# A nanobody on the AdhR helix-turn-helix site

The most distinctive feature of this site is an arginine that projects from a helix of the target, the bacterial transcriptional regulator AdhR. A lysine sits on the same helix, and another lysine and a second arginine lie on nearby strands, so the surface is strongly basic. Small hydrophobic and polar residues border it. The binder is a nanobody (VHH), numbered sequentially along the chain shown. Structures and shifts in binding alike are computed here, not measured.

Target, AdhR: MSKSYSIGEVATMTKLSIPTIRYYDKEGLIPELKKDASGARCFDDQNLGALEMIECLKTAGMSIKDIKTFMQWNLEGDTTLKKRRDFFDQLHVTVLAQMAAYNEPR

Starting nanobody, the first template: EVQLVESGGGLVQPGGSLRLSCAASGRTDSIDEMGWFRQAPGQEREFVALISFDDNDPDYSDSAKGRFTISRDNAKNTVYLQMNSLKPEDTGVYFCAASSSDSPLLYYWGQGTQVTVSS

Folding the sequences together gives this model.
Amino acid sequence: MSKSYSIGEVATMTKLSIPTIRYYDKEGLIPELKKDASGARCFDDQNLGALEMIECLKTAGMSIKDIKTFMQWNLEGDTTLKKRRDFFDQLHVTVLAQMAAYNEPR
Amino acid sequence: EVQLVESGGGLVQPGGSLRLSCAASGRTDSIDEMGWFRQAPGQEREFVALISFDDNDPDYSDSAKGRFTISRDNAKNTVYLQMNSLKPEDTGVYFCAASSSDSPLLYYWGQGTQVTVSS
């Protein structure tokens, strides 16, 4: 039995604002998000996972453009596994560099 | 600044209908979305419906979909909420909200209009 959530429920569950969730969708970051007959967005568990991933990547310092690229590779499955791993490895290095810079004397 | 003025609230019996209007003024050229939230006494403000200005892309809460319809007049900075099949649970103050391209994660709020559904 698949679950479906309204955008209001998703906002409560994720602690994201509704404009933020709509923005992520309009930027193409939430793959395969469906709408019902009334035009309301219907989120499944896979869509919730995508939102959590987007927030994780954003917190790690990724631009919206790079997040979009990563989410698209994720949809393509195993053919992009190495690309996703390499991209994440580079992001980790960037985050460590930013943390080191933050701690430097000014 | 954006100023929002709601109208159309009132008292209605269960099963009835109301149509809310919200007119925007000020820096309206930067508005991305407008819509409606509602608040019952002692409750947090909750989402009802939104519509985007560039493509009229709506969204609804689970309680609103199928009963409420959000629309806008493309020639005016006005949004409407047609509320049908009203229930006592729909009672509350309905606030118009707008987001802008300057701060797309922030809402401007109206003063609210009371909707009361009572037998």
């Amino acid at each position: 039995m698949s679950k479906s959530y309204s955008i209001g429920e998703v906002a409560t569950m994720t602690k994201l604002s509704i404009p933020t969730i709509r923005y992520y969708d309009k930027e193409g970051l939430i793959p395969e998000l469906k709408k019902d007959a009334s035009g309301a967005r219907c989120f499944d568990d896979q869509n919730l996972g995508a939102l959590e991933m987007i927030e994780c990547l954003k917190t790690a310092g990724m631009s919206i453009k790079d997040i979009k690229t990563f989410m698209q590779w994720n949809l393509e499955g195993d053919t992009t596994l190495k690309k996703r791993r390499d991209f994440f490895d580079q992001l980790h290095v960037t985050v460590l560099a930013q943390m080191a810079a933050y701690n430097e004397p000014r | 600044e954006v100023q929002l003025v709601e109208s159309g609230g009132g008292l209605v019996q269960p099963g009835g209908s109301l149509r809310l209007s919200c007119a925007a003024s000020g820096r309206t050229d930067s508005i991305d979305e407008m819509g409606w939230f509602r608040q019952a006494p002692g409750q947090e403000r909750e989402f009802v419906a939104l519509i985007s200005f560039d493509d009229n892309d709506p969204d609804y809460s689970d309680s609103a979909k199928g009963r409420f319809t959000i629309s806008r007049d493309n020639a005016k900075n006005t949004v409407y909420l047609q509320m049908n099949s009203l229930k006592p649970e729909d009672t509350g103050v309905y606030f118009c909200a707008a987001s802008s391209s300057d701060s797309p994660l922030l809402y401007y709020w109206g003063q609210g209009t009371q909707v009361t559904v009572s037998s």

The helix arginine is R22, and its basic neighbours are K26, K35 and R41. In the starting model, the binder meets them with acids: E33 from CDR1, and D55, D57 and D59 from CDR2. Framework residue F47 packs on the target's I7 and I18, while framework K65 pairs with the target's D36. In CDR3, L105 rests on T20 and Y107 on P19.

## The CDR2 acids facing R22, K26 and R41

The first variant carries D57→Y in CDR2 and L105→M in CDR3. D57 forms salt bridges with K26, K35 and R41, and its backbone hydrogen-bonds to R22; L105 packs on T20. Predicted binding is reduced, and the template stays. The variant's placement is too uncertain to read new contacts. Tyrosine cannot replace the negative charge of D57, a likely part of the loss, though L105→M may also contribute.

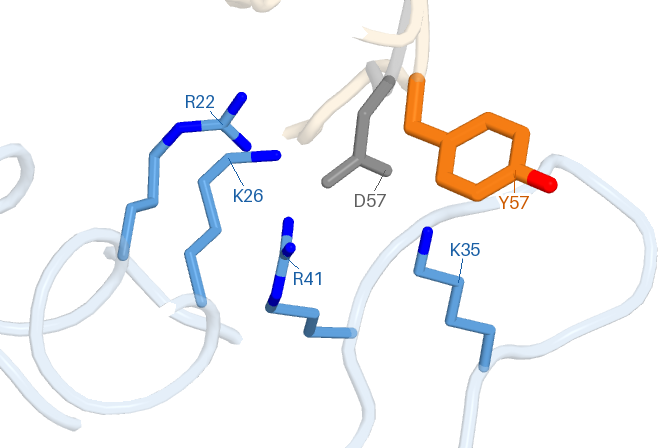
Close-up of D57→Y, old side chain gray and new one orange, laid onto the earlier design's pose with R22, K26, K35 and R41 of the target in blue. Here and below, any dashes link polar atoms that lie close in one sampled model; some don't hold up in repeat predictions, and the text doesn't count them.

Next come D59→H and Y107→S. D59 is the busiest CDR2 acid: it forms salt bridges with R22 and R41, its side chain hydrogen-bonds to the backbone of R41, and it packs on I7 and R41. Y107 packs on P19. With both changed, predicted binding is reduced and the template is kept. No reliable pose emerges. Histidine lacks aspartate's negative charge, which probably matters beside two arginines, but the pair does not separate the two effects.

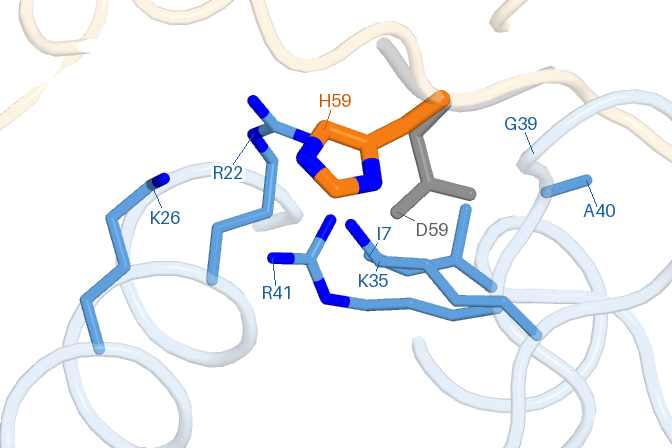
Close-up of D59→H laid onto the earlier design's pose, with I7, R22, K26, K35, G39, A40 and R41 of the target.

Another variant combines D55→E with D59→N. D55 pairs with K26, and D59 holds the contacts just described. Predicted binding is reduced, so neither mutation is carried forward. The new contacts cannot be trusted. Glutamate keeps the charge at 55 but is longer; asparagine is close to aspartate in size but neutral. The missing charge at 59 is the simpler explanation, without clearing D55→E.

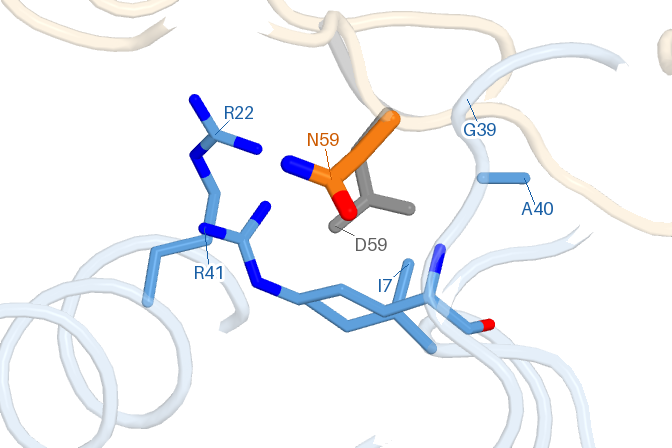
Close-up of D59→N laid onto the earlier design's pose, with I7, R22, G39, A40 and R41 of the target.

D57→Y returns, this time with P58→T. D57 has the same basic partners as before, while P58 only grazes R22, S38, G39 and R41. Predicted binding is reduced, and the template is unchanged. Again the model gives no dependable placement. D57→Y has now appeared with two different partners and the same direction of result, which fits a need for negative charge at 57 but does not isolate it.

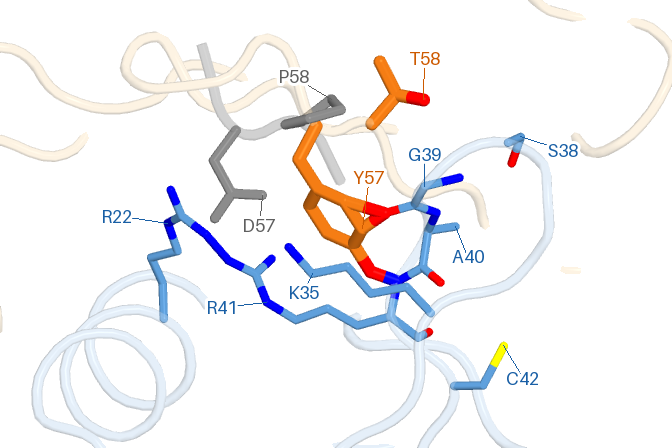
Close-up of D57→Y and P58→T, with R22, K35, S38, G39, A40, R41 and C42 of the target.

A further variant makes both central acids serine: D57→S and D59→S. Together the two aspartates supply salt bridges to R22, K26, K35 and R41. Predicted binding is reduced, and both aspartates remain in the template. The pose is unreliable, so the interpretation rests on what is removed: serine is polar but uncharged, and two negative charges disappear from a basic surface.

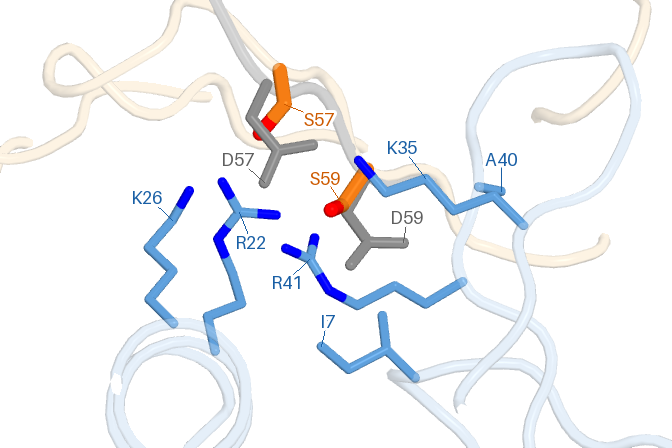
Close-up of D57→S and D59→S laid onto the earlier design's pose, with I7, R22, K26, K35, A40 and R41 of the target.

## Around the acids: P58, S52, E33 and the CDR3 tip

P58→F is paired with Y107→L. P58 makes only light contact with the target, and Y107 packs on P19. Predicted binding is unchanged, and the template stays as it is. F58 now packs on G39, while L107 has no lasting contact. Elsewhere, D62 gains a hydrogen bond to S6 and L106 packs on P19, but F47 loses I7 and L105 loses T20. The gains and losses may roughly offset each other.

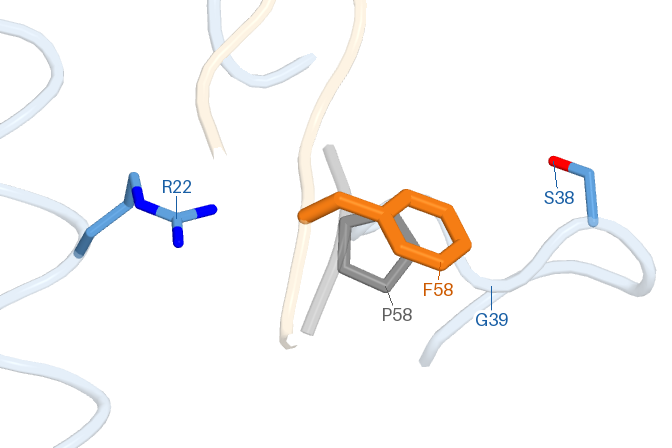
Close-up of P58→F, with R22, S38 and G39 of the target.

The following variant has S52→R and D55→N, both in CDR2. S52 lightly touches R22 and K26; D55 forms a salt bridge with K26. Predicted binding is reduced, and the mutations are dropped. No trustworthy contacts can be read. One mutation adds a positive charge near R22 and K26 and the other removes a negative one, so repulsion is a plausible shared cause.

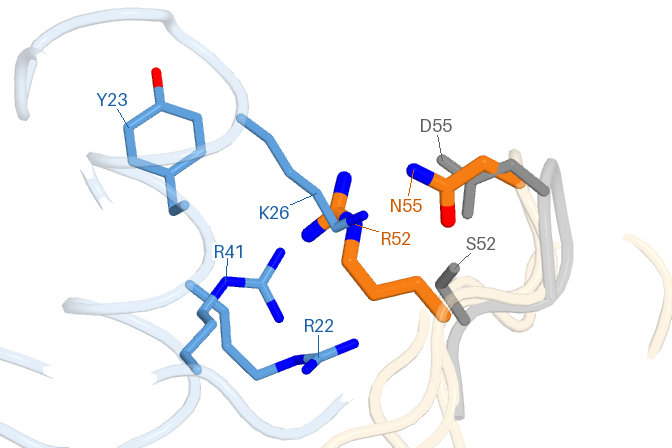
Close-up of S52→R and D55→N laid onto the earlier design's pose, with R22, Y23, K26 and R41 of the target.

E33→Y in CDR1 comes with L105→K in CDR3. E33 packs on R22 and forms a salt bridge with it, and L105 packs on T20. Predicted binding is reduced, leaving the template in place. The binder has no settled position in the model. Tyrosine can still pack but cannot pair with R22 through charge, and L105→K adds a positive charge to a binder facing a basic site. Either could contribute.

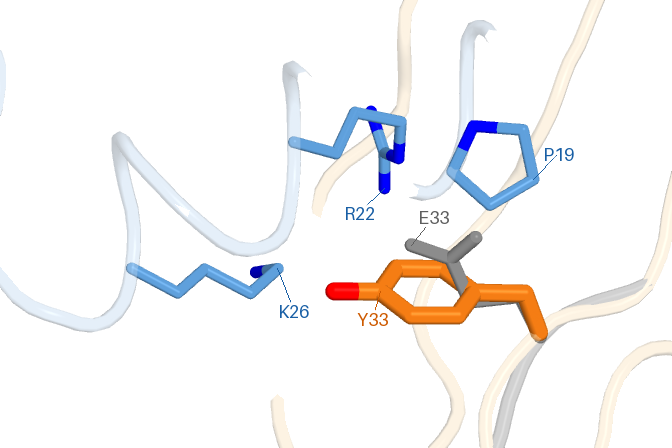
Close-up of E33→Y laid onto the earlier design's pose, with P19, R22 and K26 of the target.

S52→W and Y107→F are then tried together. S52 is the small residue near R22 and K26, and Y107 packs on P19. Predicted binding is reduced, and the template stands. The pose is unclear. Phenylalanine differs from tyrosine only by a hydroxyl, so the much larger tryptophan may be the greater disturbance, but the contacts do not settle it.

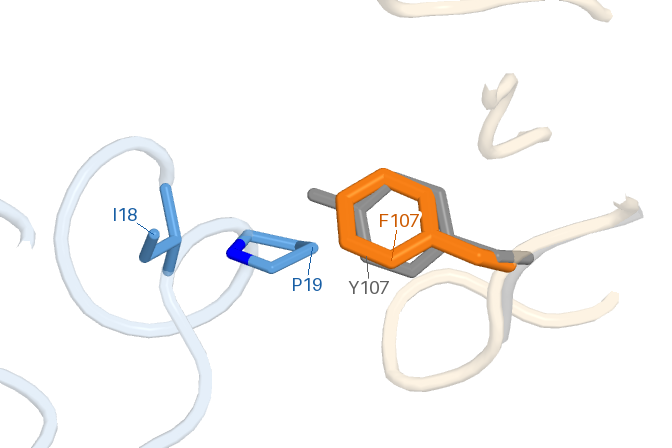
Close-up of Y107→F, with I18 and P19 of the target.

## The CDR3 tip near P19 and T20

P104→L is a single mutation. In the template, P104 only brushes P19. Predicted binding is improved, and L104 enters the template. Surprisingly, L104 has no lasting target contact in this model, and L105 loses its packing on T20. The contacts therefore do not explain the gain. Since the mutation is alone, the credit belongs to it, but the mechanism remains open.

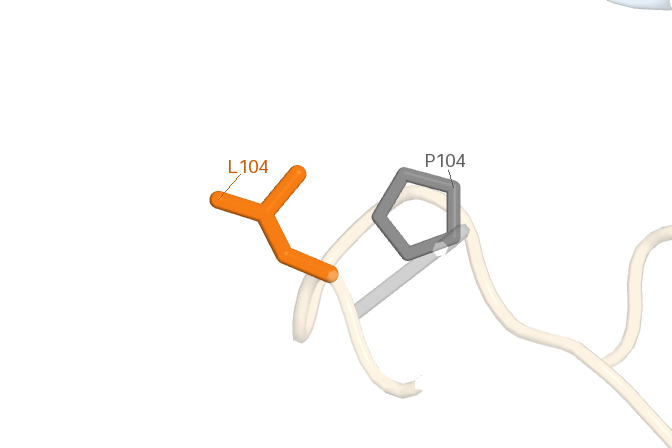
Close-up of P104→L, with the old binder laid onto the new pose and no target residue near enough to be drawn.

## CDR1 beside R22 and Y23

The next variant shortens one acid and introduces another: E33→D and L105→D. E33 packs on R22 and pairs with it by charge; L105 has no lasting contact in the current template. Predicted binding is improved, and both mutations are carried forward. D33 keeps its packing and salt bridge on R22 and adds one to K26, while D105 lies lightly against S17 and T20. L50 gains packing on P19, and S52 gains hydrogen bonds to R22 and K26. In exchange, D55 loses K26 and Y60 loses A40. Negative charge facing a basic site is a reasonable explanation, shared between the two mutations.

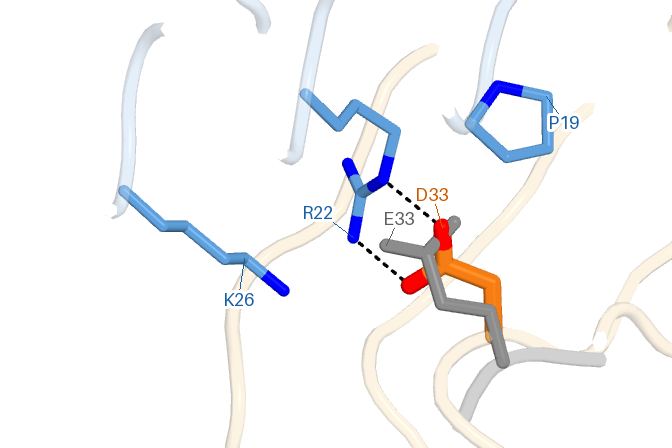
Close-up of E33→D, with P19, R22 and K26 of the target.

D32→Y and S52→A follow. D32 has no lasting target contact, while S52 now hydrogen-bonds to R22 and K26. Predicted binding is improved, and both mutations join the template. Y32 packs on the target's Y23, A52 keeps only light contact with R22 and K26, and D33 gains packing on P19 but loses its salt bridge to K26. D57 adds a salt bridge with R22. The new aromatic contact with Y23 may outweigh the lost serine hydrogen bonds, though the two mutations are not tested apart.

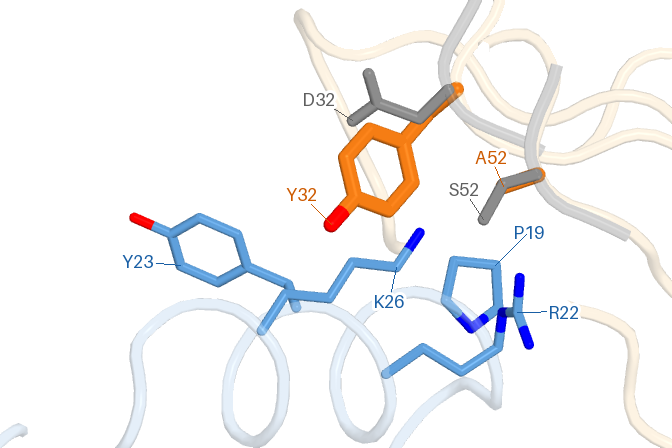
Close-up of D32→Y and S52→A, with P19, R22, Y23 and K26 of the target.

## The CDR2 backbone and the hydrophobic edge

P58→A is tested alone. P58 lightly touches R22, S38, G39, A40 and R41. Predicted binding is unchanged, and P58 stays. A58 retains slight contact with R22, G39 and A40, while Y60 no longer packs on S38. Trimming a side chain that contributes little contact would be expected to cost little.

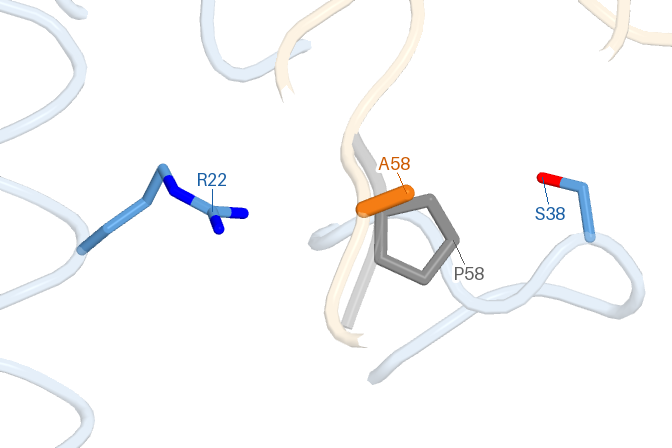
Close-up of P58→A, with R22 and S38 of the target.

L50→W and L104→S change two leucines. In this template, L50 packs on I18 and P19; L104 packs on P19, T20 and Y23, and its backbone hydrogen-bonds to S17. Predicted binding is sharply reduced, and both leucines are retained. The binder adopts a different pose, in which W50 still packs on P19 but S104 has no lasting contact. Serine offers little hydrophobic surface and tryptophan is much bulkier than leucine; either change, or both, may be responsible.

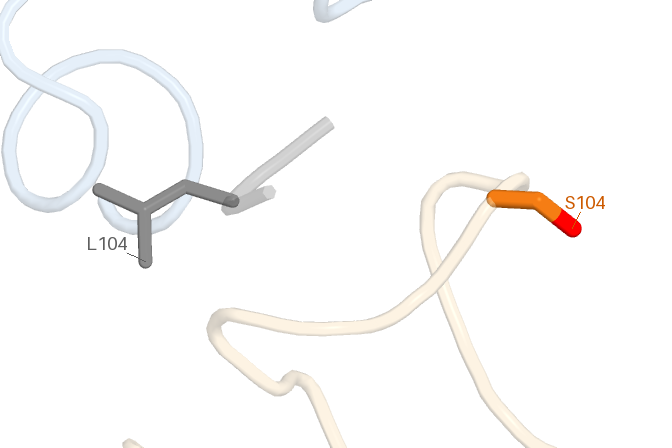
Close-up of L104→S, with the old binder laid onto the new pose and no target residue near enough to be drawn.

I51→P is another single mutation. I51 only grazes R22. Predicted binding is sharply reduced, and I51 remains. P51 gains a backbone hydrogen bond to R22, L50 packs on R22, and F53 packs on R22 and K26. However, D57 loses its salt bridge with R22, D59 its packing on R41, and Y60 its packing on S38. Proline restricts the backbone, so it probably disturbs the loop that positions the acids.

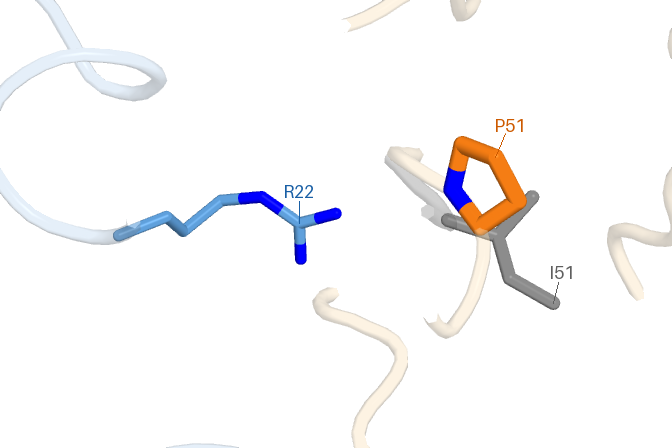
Close-up of I51→P, with R22 of the target.

## CDR3 against P19

S99→Y and Y107→A alter two CDR3 residues that both pack on P19. Predicted binding is unchanged, and the template is kept. Y99 still packs on P19, A107 has no lasting contact, and D105 gains a hydrogen bond to S17. The retained and added contacts may compensate for what Y107 gives up.

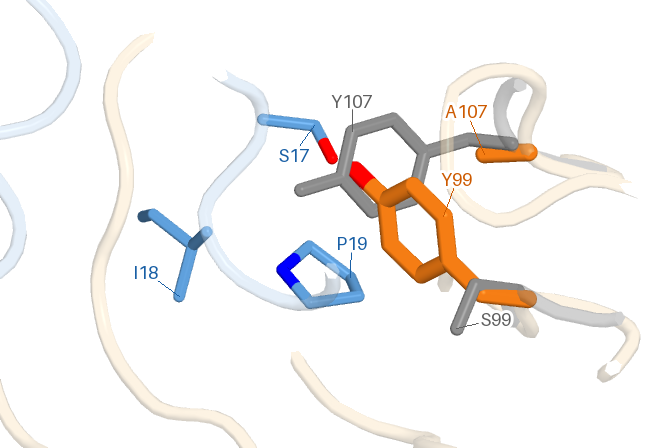
Close-up of S99→Y and Y107→A, with S17, I18 and P19 of the target.

The best design overall is therefore the template carrying D32→Y, E33→D, S52→A, P104→L and L105→D. Its predicted binding is far better than that of the starting nanobody, and its modelled interface is confident.

Final nanobody: EVQLVESGGGLVQPGGSLRLSCAASGRTDSIYDMGWFRQAPGQEREFVALIAFDDNDPDYSDSAKGRFTISRDNAKNTVYLQMNSLKPEDTGVYFCAASSSDSLDLYYWGQGTQVTVSS

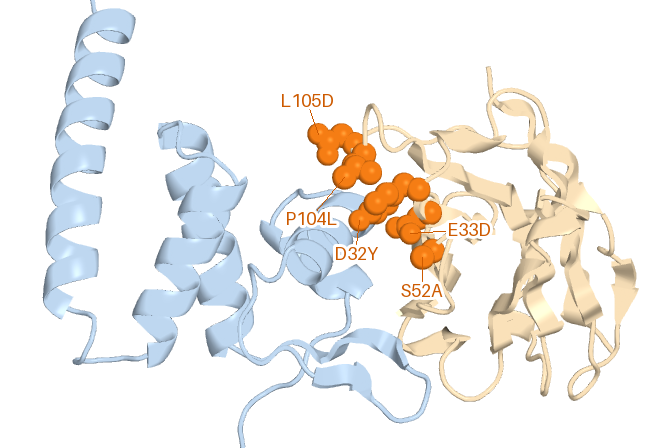
The whole final complex, target pale blue and binder pale orange, with side chains that differ from the start as orange spheres.

## What this target wants from a binder

The predictions favor acids opposite the basic cluster. D57 and D59 carry most of that role, and every neutral or histidine replacement tried there accompanies reduced predicted binding, though always alongside another mutation. Position 33 also favors an acid: aspartate appears in an improved pair, tyrosine in a reduced one. D55 is less clear, since its contact with K26 disappears in an improved design.

Around the acids, the predictions favor a small residue at 52, an aromatic at 32 to meet Y23, and leucine at 104, the only one of these supported by a single mutation. Leucine at 50 suits I18 and P19 in the final model. Aspartate at 105 looks favorable near S17 and T20, but its effect is not isolated. Positions 58 and 107 appear more tolerant, although some pairs that include them lose predicted binding.

What the predictions advise against is proline at 51, added positive charge facing R22 and K26, and loss of the CDR2 aspartates.